Nanobody substitutions against a Colwelliaceae DUF3718 protein

The target is a DUF3718 domain-containing protein from Colwelliaceae.

Target sequence: MNNSKLTLTTGALVIASSLFLSSSIQAAGMSSYMENALIDVCKAAKSNNTIRFSYTVKSYRLKTQTVALKVVCNGENISEFAANHGANKTADRLNEALGDVSIEDVALNDSEKLYVNF

Starting nanobody sequence: EVQLVESGGGLVQPGRSLTLSCAASGFELKYFSMGWYRQAPGKQRELVAAIYVRSTYYADSVKGRFTISRDNAKNSIYLQMNSLRPEDTALYYCARGRFGFRADSPSVWGQGTQVTVSS

The two are predicted to dock like this:
């Protein structure tokens, strides 16, 4: 259930052309179960219901800090996604989860973002 | 519409101080990483300072001399620049970052305000 691979991504990918091998790396990454879990997490973040959000994250055995650092919803990091949909309570909760990390930690250099689109 | 508008640039003598301001509209900046970048003639744009939630970052070249701050009520960030040197001469940009602040991915940029430090 919990893929601790900090992977994924996509990057932005990117794909201006289909020559890149990123799709083969991406194809090894995210299961259908994890994709659906992260979509549920994105939707819970958008709901502005912090109880629903925390429960959803916990029910999938994810950590809120990992979600805040790595999840990208429809092209936006999840805290930005929440804020752009007026979900200020859940955006605040996500910012609280990041309060102990440095800006350098937030600036993860990666293919390790977890992208979902819905 | 999302906008960032910088102000406060100018011509100053070495050793003096200057405060830059950046007013945001169309979003609440407290939910985003915000930063100051600068670009000197002939050089690449570089991140100078950033602020996110409770954390700040400073480039080594300005650490101890520059201070970034945020006023959520005015939806603005500031850059206090002390002990200015000629090498601080640059066009200074306010930017809204993304997670992954690798200098190359801000989502919104201001138009820039010029700072010139010379005798």
């Amino acid at each position: 259930m919990n893929n601790s691979k900090l992977t994924l991504t996509t990057g932005a990918l990117v794909i201006a052309s289909s020559l890149f091998l990123s799709s083969s790396i991406q194809a090894a990454g995210m299961s259908s179960y994890m994709e659906n879990a992260l979509i549920d997490v994105c939707k819970a973040a958008k709901s502005n219901n912090t109880i629903r959000f925390s429960y959803t994250v916990k029910s999938y055995r994810l950590k809120t800090q990992t979600v805040a650092l790595k999840v990208v919803c429809n092209g936006e990091n999840i805290s930005e996604f929440a804020a752009n949909h007026g979900a200020n309570k859940t955006a605040d909760r996500l910012n609280e989860a990041l309060g102990d990390v440095s800006i350098e930690d937030v600036a993860l250099n990666d293919s390790e973002k977890l992208y979902v689109n819905f | 519409e999302v906008q960032l508008v910088e102000s406060g640039g100018g011509l100053v003598q070495p050793g003096r101080s200057l405060t830059l301001s950046c007013a945001a509209s169309g979003f609440e900046l407290k939910y985003f990483s915000m930063g100051w970048y600068r670009q000197a003639p002939g050089k690449q744009r570089e991140l100078v300072a950033a602020i996110y939630v409770r954390s700040t970052y400073y480039a080594d070249s300005v650490k101890g001399r520059f201070t970034i701050s945020r006023d959520n009520a005015k939806n603005s960030i500031y850059l206090q620049m002390n002990s200015l040197r000629p090498e601080d001469t640059a066009l200074y940009y306010c930017a809204r970052g993304r997670f992954g602040f690798r200098a190359d991915s801000p989502s919104v940029w201001g138009q820039g305000t010029q700072v010139t430090v010379s005798s």

All structures and binding effects described here are inferred by computation rather than observed in experiments.

The first candidate combines Tyr31Trp and Phe32Tyr in CDR1 with Arg102Leu in CDR3, numbering each chain sequentially. Binder Tyr31 rests against target Ala83, Asn88, Ala91 and Asp92, Phe32 against target Glu80, Ala83 and Asn84, and Arg102 only grazes target Asp110. The combination is expected to hurt, so the starting design stays. No reliable pose emerges, and the blame cannot be assigned to any one substitution.

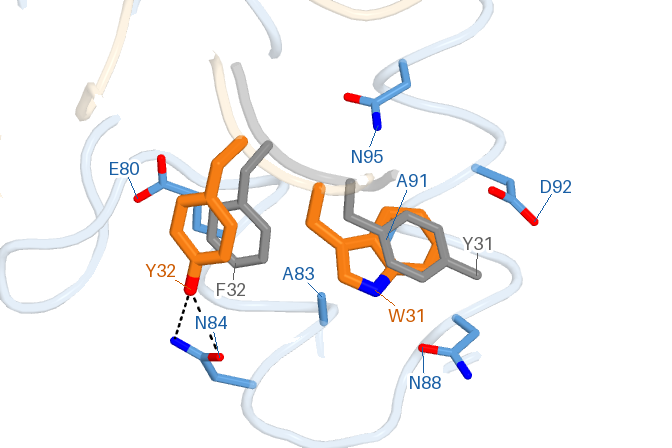
Tyr31Trp and Phe32Tyr near target Glu80, Ala83, Asn88 and Asp92, with old side chains gray, new ones orange and target residues blue. These views use one predicted model apiece and draw its polar contacts as dashes; the text counts only contacts that most of the models share.

Asp104Asn changes a CDR3 residue that has no lasting contact with the target. This candidate is expected to be a stronger binder and becomes the best design so far. Asn104 makes no stable contact either, but binder Gly100 and Phe101 gain backbone hydrogen bonds with target Ala107, and binder Tyr57 meets target Leu108. Removing the charge may let the loop settle against the target.

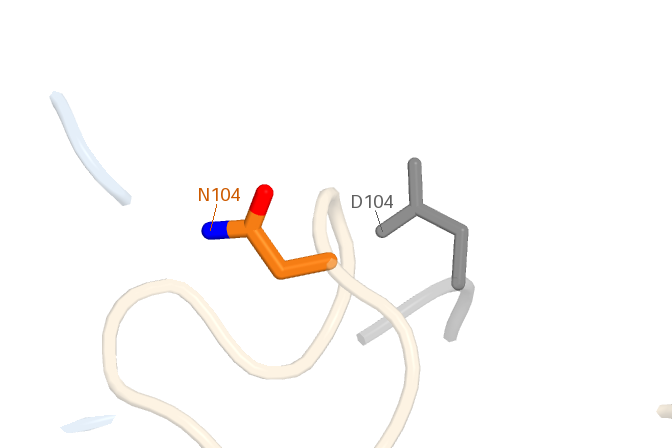
Asp104Asn with the binders superimposed and no target residue near enough to draw.

Arg102Lys replaces a CDR3 arginine that now forms a salt bridge with target Glu104, hydrogen bonds to Asn109, and both packs and pairs backbones with Leu108. The substitution is predicted to destabilize the complex and is dropped. Lysine keeps only the packing, and binder Gly100 loses its backbone bond. Positive charge alone apparently cannot replace arginine's reach and hydrogen bonding.

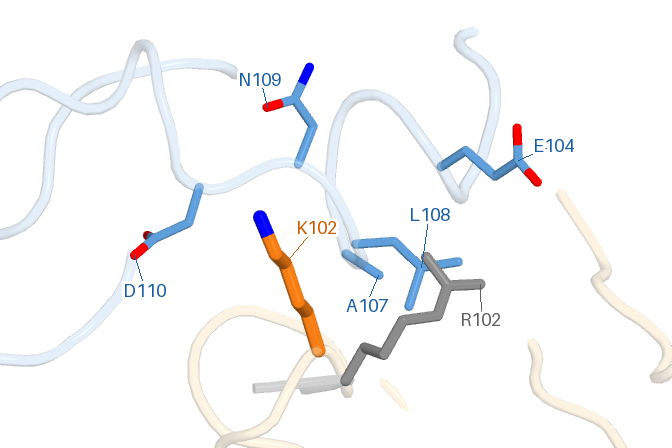
Arg102Lys beside target Glu104, Leu108 and Asn109.

In CDR2, Tyr52Ser replaces a ring lying against target Leu98, Ile103, Val106 and Ala107. By the model, this candidate is far less likely to bind, and tyrosine stays. The binder can no longer be placed with confidence. Serine is probably too small and polar to cover this hydrophobic patch.

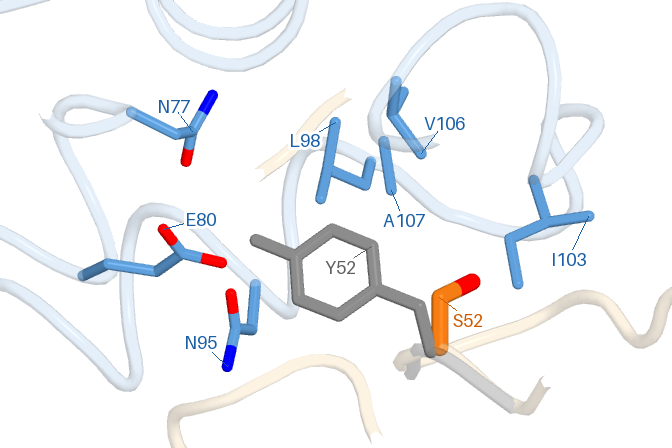
Tyr52Ser in superimposed binders, near target Leu98, Ile103, Val106 and Ala107.

Phe99Tyr adds a hydroxyl to a CDR3 ring that contacts target Val72, Asn77, Val106 and Ala107. A weaker binder is expected, and the substitution is set aside. Tyrosine lies against target Val72, Gly75 and Glu76 and bonds to the Gly75 backbone, while binder Gly100 and Phe101 lose their bonds to target Ala107. Satisfying the hydroxyl seems to draw the loop out of position.

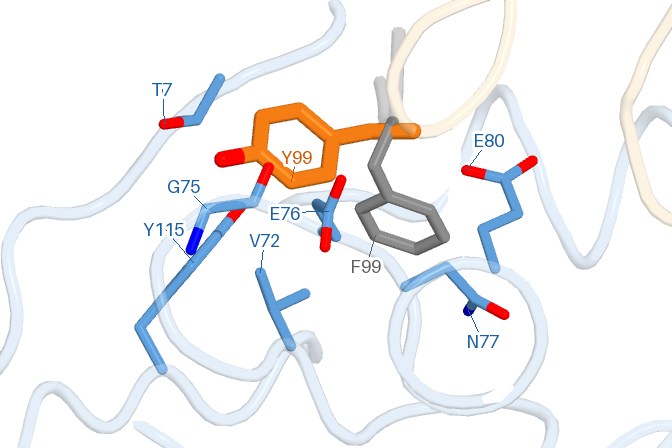
Phe99Tyr among target Val72, Gly75, Glu76 and Asn77.

Ser55Leu alters a CDR2 serine that hydrogen bonds to the backbone of target Val101 and touches Ile103. It is expected to hurt badly and is not kept. With no dependable pose the reason is uncertain, but a leucine side chain cannot donate that hydrogen bond and may be too bulky so near the target backbone.

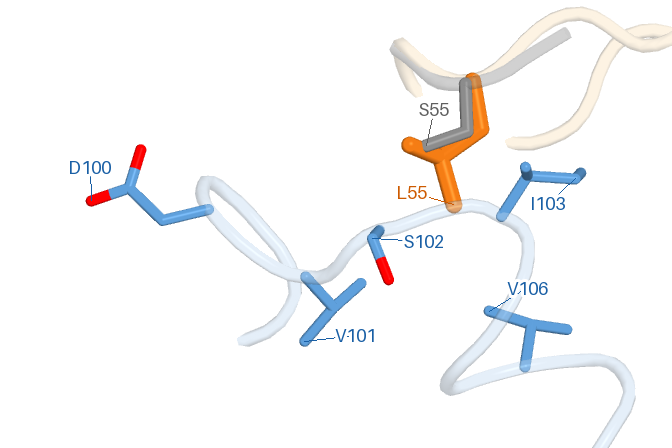
Ser55Leu beside target Val101, Ser102 and Ile103.

Phe99Trp enlarges the binder ring that sits against target Val72, Asn77, Val106 and Ala107. The model makes this candidate less likely to bind, so phenylalanine remains. Tryptophan touches target Asn77 and Lys113, and the CDR3 backbone bonds to target Ala107 disappear. As with tyrosine, a larger side chain here appears to unsettle its neighbours.

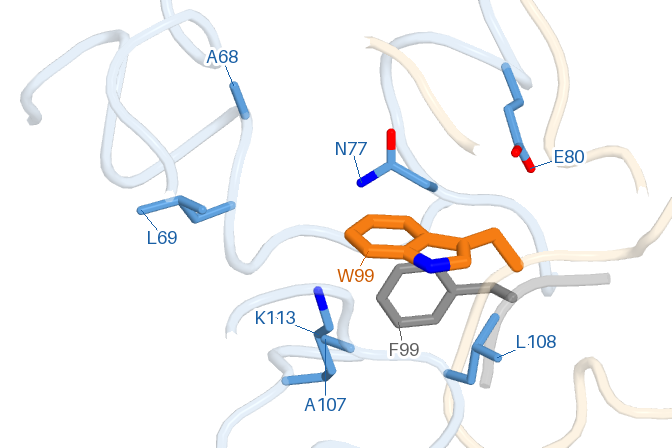
Phe99Trp near target Asn77, Ala107 and Lys113.

Tyr52Leu offers an aliphatic side chain where the binder's tyrosine covers target Leu98, Ile103, Val106 and Ala107. It is predicted to destabilize the complex and is not adopted. Leucine reaches only Ile103 of that patch. Binder Ser55 gains a bond to the backbone of target Asp100, but binder Arg54 lets go of target Gly99. In this pose, leucine probably leaves too much surface uncovered.

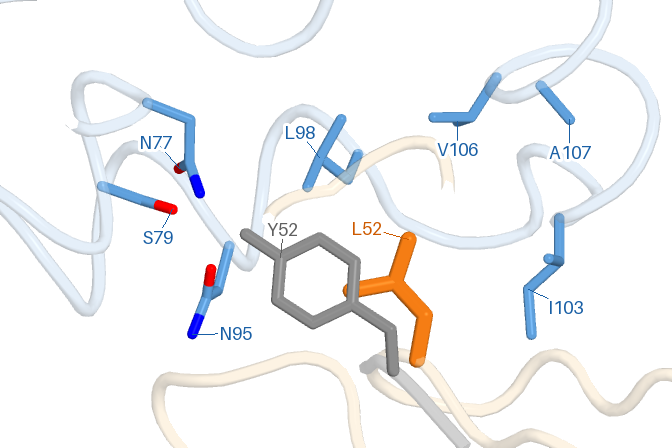
Tyr52Leu facing target Leu98, Ile103 and Val106.

Gly100Asn puts a side chain on the CDR3 residue whose backbone pairs with target Ala107. The result is expected to be a weaker binder, and glycine stays. Asparagine hydrogen bonds to target Asp110, but neither it nor binder Phe101 keeps the backbone pairing. The loop may need glycine's small size or conformational freedom.

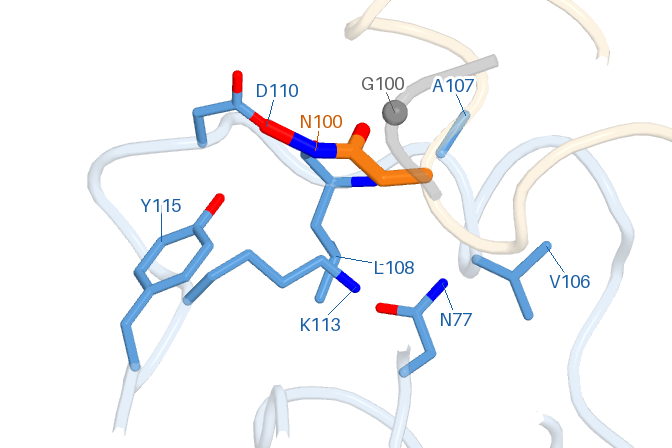
Gly100Asn near target Val106, Ala107 and Asp110.

Ser33Ile, Tyr52Leu and Gly97Leu come together, one in each CDR. Binder Ser33 just brushes target Glu80 and Ala107, Gly97 skims target Glu80, and Tyr52 covers target Leu98, Ile103, Val106 and Ala107. The set is expected to help, and all three are carried forward. The binder shifts its pose, with Leu52 against target Ile103 and Val106, while Ile33 and Leu97 remain marginal contacts. The backbones of binder Lys30 and Phe99 gain hydrogen bonds to target Asn95 and Glu80, respectively, though some CDR2 contacts are lost. Since Tyr52Leu alone is unfavorable, its companions may reshape the loops to suit it, but their contributions cannot be separated.

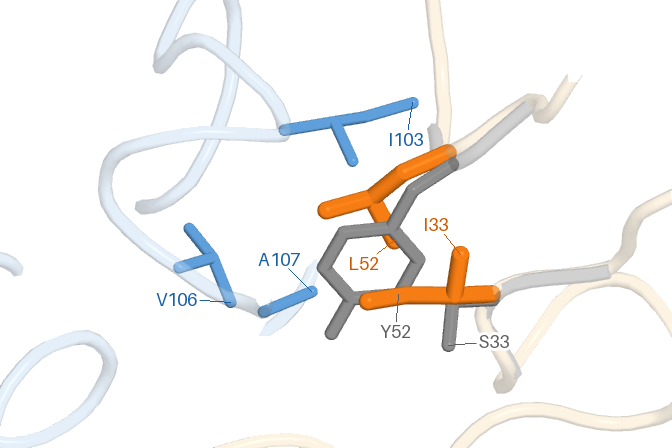
Tyr52Leu and Ser33Ile in superimposed binders, beside target Ile103, Val106 and Ala107.

Phe101Trp changes a CDR3 ring that now leans on target Tyr115. It is predicted to stabilize the complex and joins the best design so far. Tryptophan lies instead across target Ile103, Val106 and Ala107, and binder Arg54 and Ser55 recover contacts, although a few others lapse. The broad indole probably covers this hydrophobic stretch well, complementing the binder's smaller Leu52.

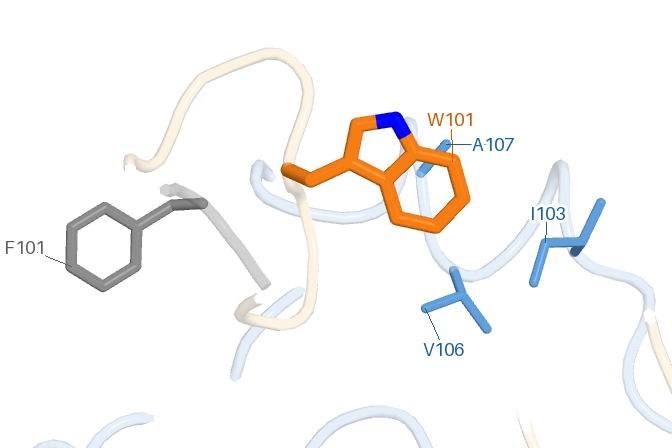
Phe101Trp in superimposed binders, with target Ile103, Val106 and Ala107.

Leu52Tyr restores the original CDR2 residue where leucine touches target Ile103 and Val106. The reversal is expected to hurt, so leucine is retained. Tyrosine contacts target Leu98 and Ile103 and hydrogen bonds to Asn95, but binder Val53 and Arg54 lose their packing against target Leu98 and Gly99. With the pose changed and binder Trp101 on the same patch, the ring may now crowd its neighbours.

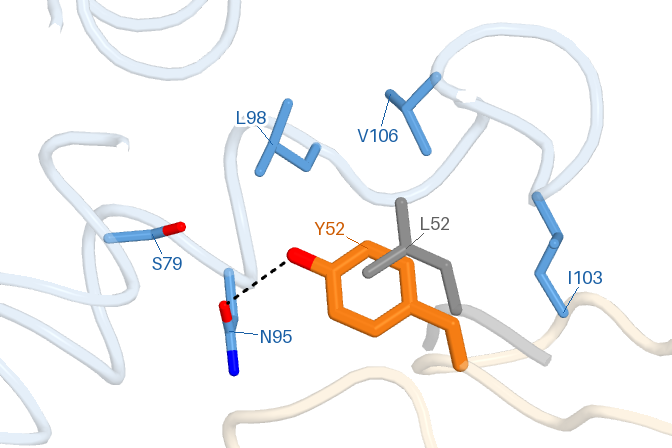
Leu52Tyr among target Asn95, Leu98, Ile103 and Val106.

Thr56Gln lengthens a CDR2 residue that scarcely reaches target Ile103. This candidate is more likely to bind, by the model, and becomes the best design so far. Glutamine is just as peripheral. Binder Tyr31 regains target Asn88 while binder Phe99 loses target Leu98, so the contacts offer no clear explanation.

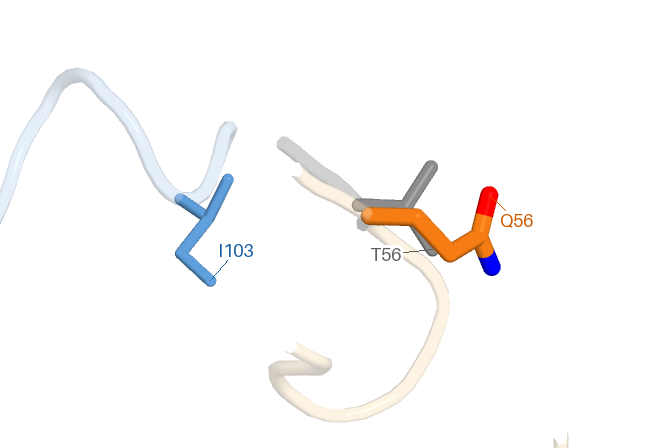
Thr56Gln next to target Ile103.

In CDR1, Lys30His replaces a lysine that forms a salt bridge with target Asp92 and bonds through its backbone to target Asn95. A much weaker binder is expected, and lysine stays. Histidine preserves only the backbone bond, and binder Glu28 also loses its hydrogen bond to target Asn88. Shorter and mostly uncharged, histidine is presumably a poor partner for the aspartate.

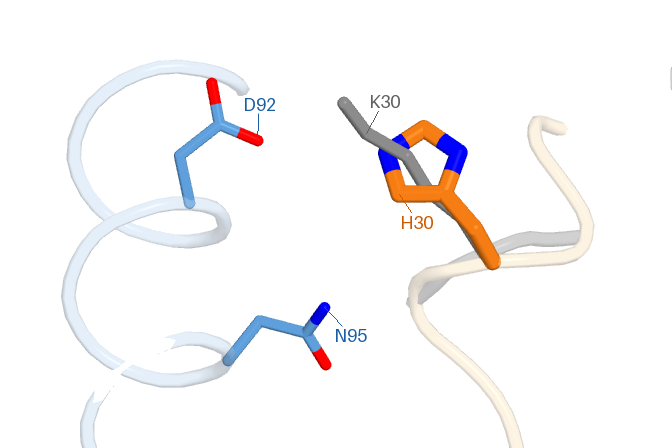
Lys30His beside target Asp92 and Asn95.

The next candidate carries Tyr31Asn, Tyr57Phe and Leu97Ile, spanning the three CDRs. Binder Tyr31 lies along target Ala83, Asn88, Ala91, Asp92 and Asn95, hydrogen bonding to Asp92 and the Asn88 backbone. Binder Tyr57 contacts target Ile103, and Leu97 grazes target Glu80. The set is predicted to destabilize the complex greatly and is discarded. In a shifted pose, Asn31 bonds to target Asn88 and Asn95 but packs only against Ala91. Phe57 touches target Ile103 and Glu104, and Ile97 stays peripheral. Losing the ring at position 31 is a plausible cause, though nothing isolates it.

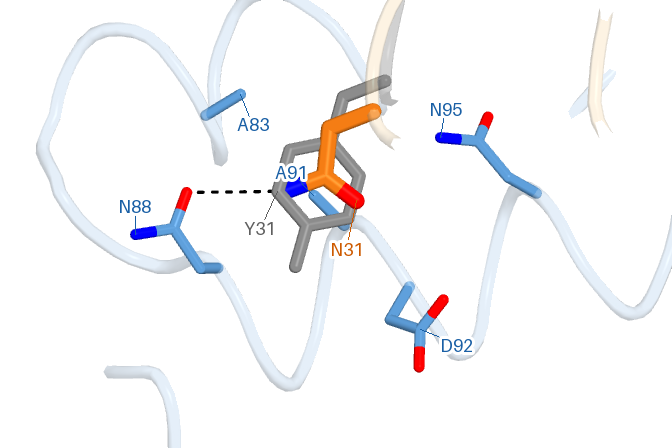
Tyr31Asn among target Ala83, Asn88, Ala91, Asp92 and Asn95.

Arg102Asn replaces the CDR3 arginine, which here forms a salt bridge with target Glu104, pairs backbones with Ala107, and rests on Ala107 and Leu108. The substitution is expected to hurt severely and is left behind. Asparagine holds no persistent contact, and binder Gly100 loses its backbone bond with target Val106. Taken with the lysine result, this suggests that arginine anchors the loop through both shape and charge.

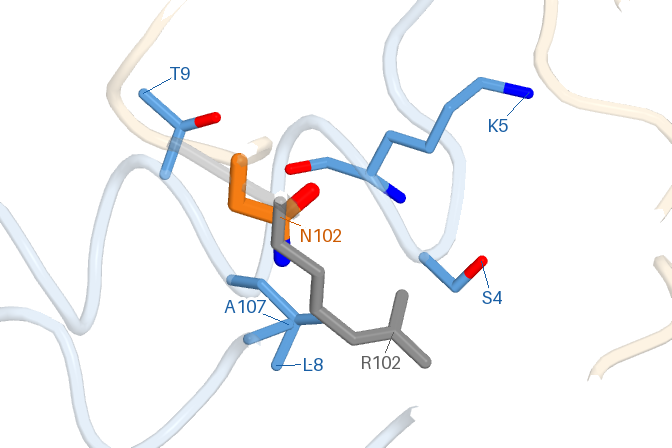
Arg102Asn in superimposed binders, with target Ser4, Lys5, Leu8, Thr9 and Ala107.

Phe99Trp is tried in the current setting, where the binder's phenylalanine contacts target Asn77, Glu80 and Val106 and bonds through its backbone to Glu80. The candidate is less likely to bind, by the model, and is dropped. Tryptophan adds target Leu69 and Leu98 to those partners, yet binder Glu28, Tyr31 and Val53 each lose contact elsewhere. The extra bulk may come at the expense of the other loops' fit.

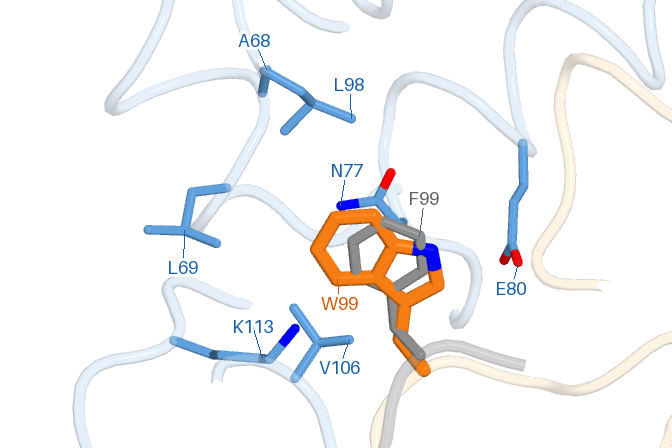
Phe99Trp among target Leu69, Asn77, Glu80, Leu98 and Val106.

Phe99Tyr modifies the same binder ring, again starting from its contacts with target Asn77, Glu80 and Val106. This candidate is expected to be a far weaker binder, so phenylalanine stays. Tyrosine keeps the packing but loses the backbone bond to target Glu80. The pose moves, and binder Trp101 gives up its packing against target Ile103 and its backbone pairing with Ala107. Accommodating the hydroxyl again seems to displace CDR3.

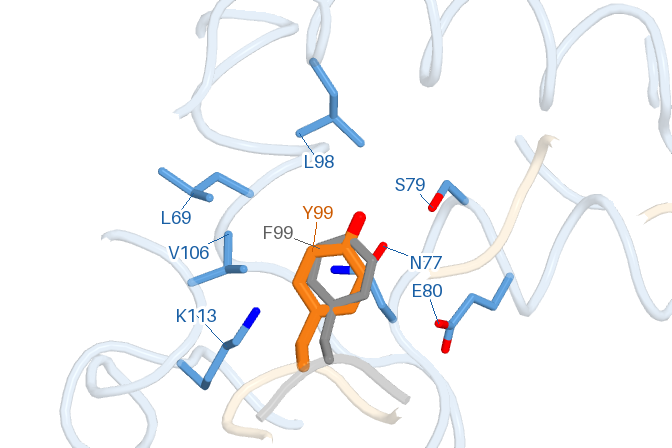
Phe99Tyr near target Asn77, Glu80 and Val106.

The best design overall carries Ser33Ile, Tyr52Leu, Thr56Gln, Gly97Leu, Phe101Trp and Asp104Asn. It is expected to be a much stronger binder than the start, and its interface is predicted with confidence.

Final nanobody sequence: EVQLVESGGGLVQPGRSLTLSCAASGFELKYFIMGWYRQAPGKQRELVAAILVRSQYYADSVKGRFTISRDNAKNSIYLQMNSLRPEDTALYYCARLRFGWRANSPSVWGQGTQVTVSS

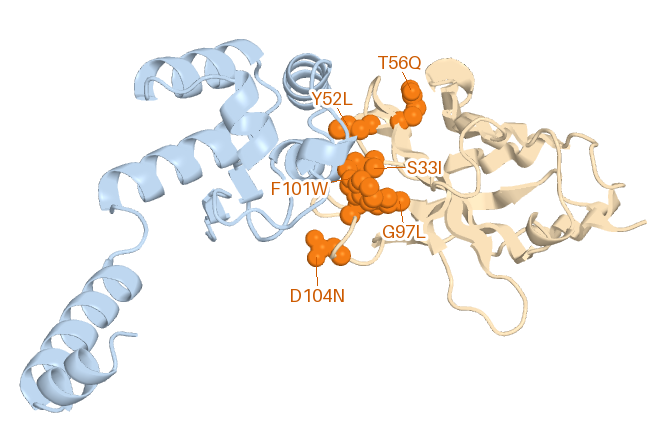
The final complex, with the target pale blue, the binder pale orange and side chains that differ from the start as orange spheres.

The predictions favor a binder that engages both the target's helical surface from Glu80 to Asn95 and its largely hydrophobic stretch from Leu98 to Leu108. On the helical surface, the modelled interface uses aromatic rings at binder positions 31 and 32, with Tyr31 also supplying hydrogen bonds, and a lysine at 30 to pair with target Asp92.

Along the hydrophobic stretch, the predictions favor a CDR3 with phenylalanine at 99, glycine at 100, tryptophan at 101 and arginine at 102. This loop pairs with the backbone of target Val106 and Ala107, covers Ile103 and meets the charge of Glu104. Neutral asparagine is preferred to aspartate at binder position 104, where it ultimately bonds to target Asn109. In CDR2, a small polar serine suits position 55, and glutamine is favored at 56 for unclear reasons. Position 52 calls for hydrophobic bulk matched to its surroundings: tyrosine in the earlier pose, leucine once Ile33, Leu97 and Trp101 are present.

The predictions argue against enlarging binder Phe99, giving Gly100 a side chain, placing serine at 52 or leucine at 55, and shortening Lys30 or Arg102. A new local contact is generally not expected to pay when it costs CDR3 its backbone pairing or loosens the neighbouring loops.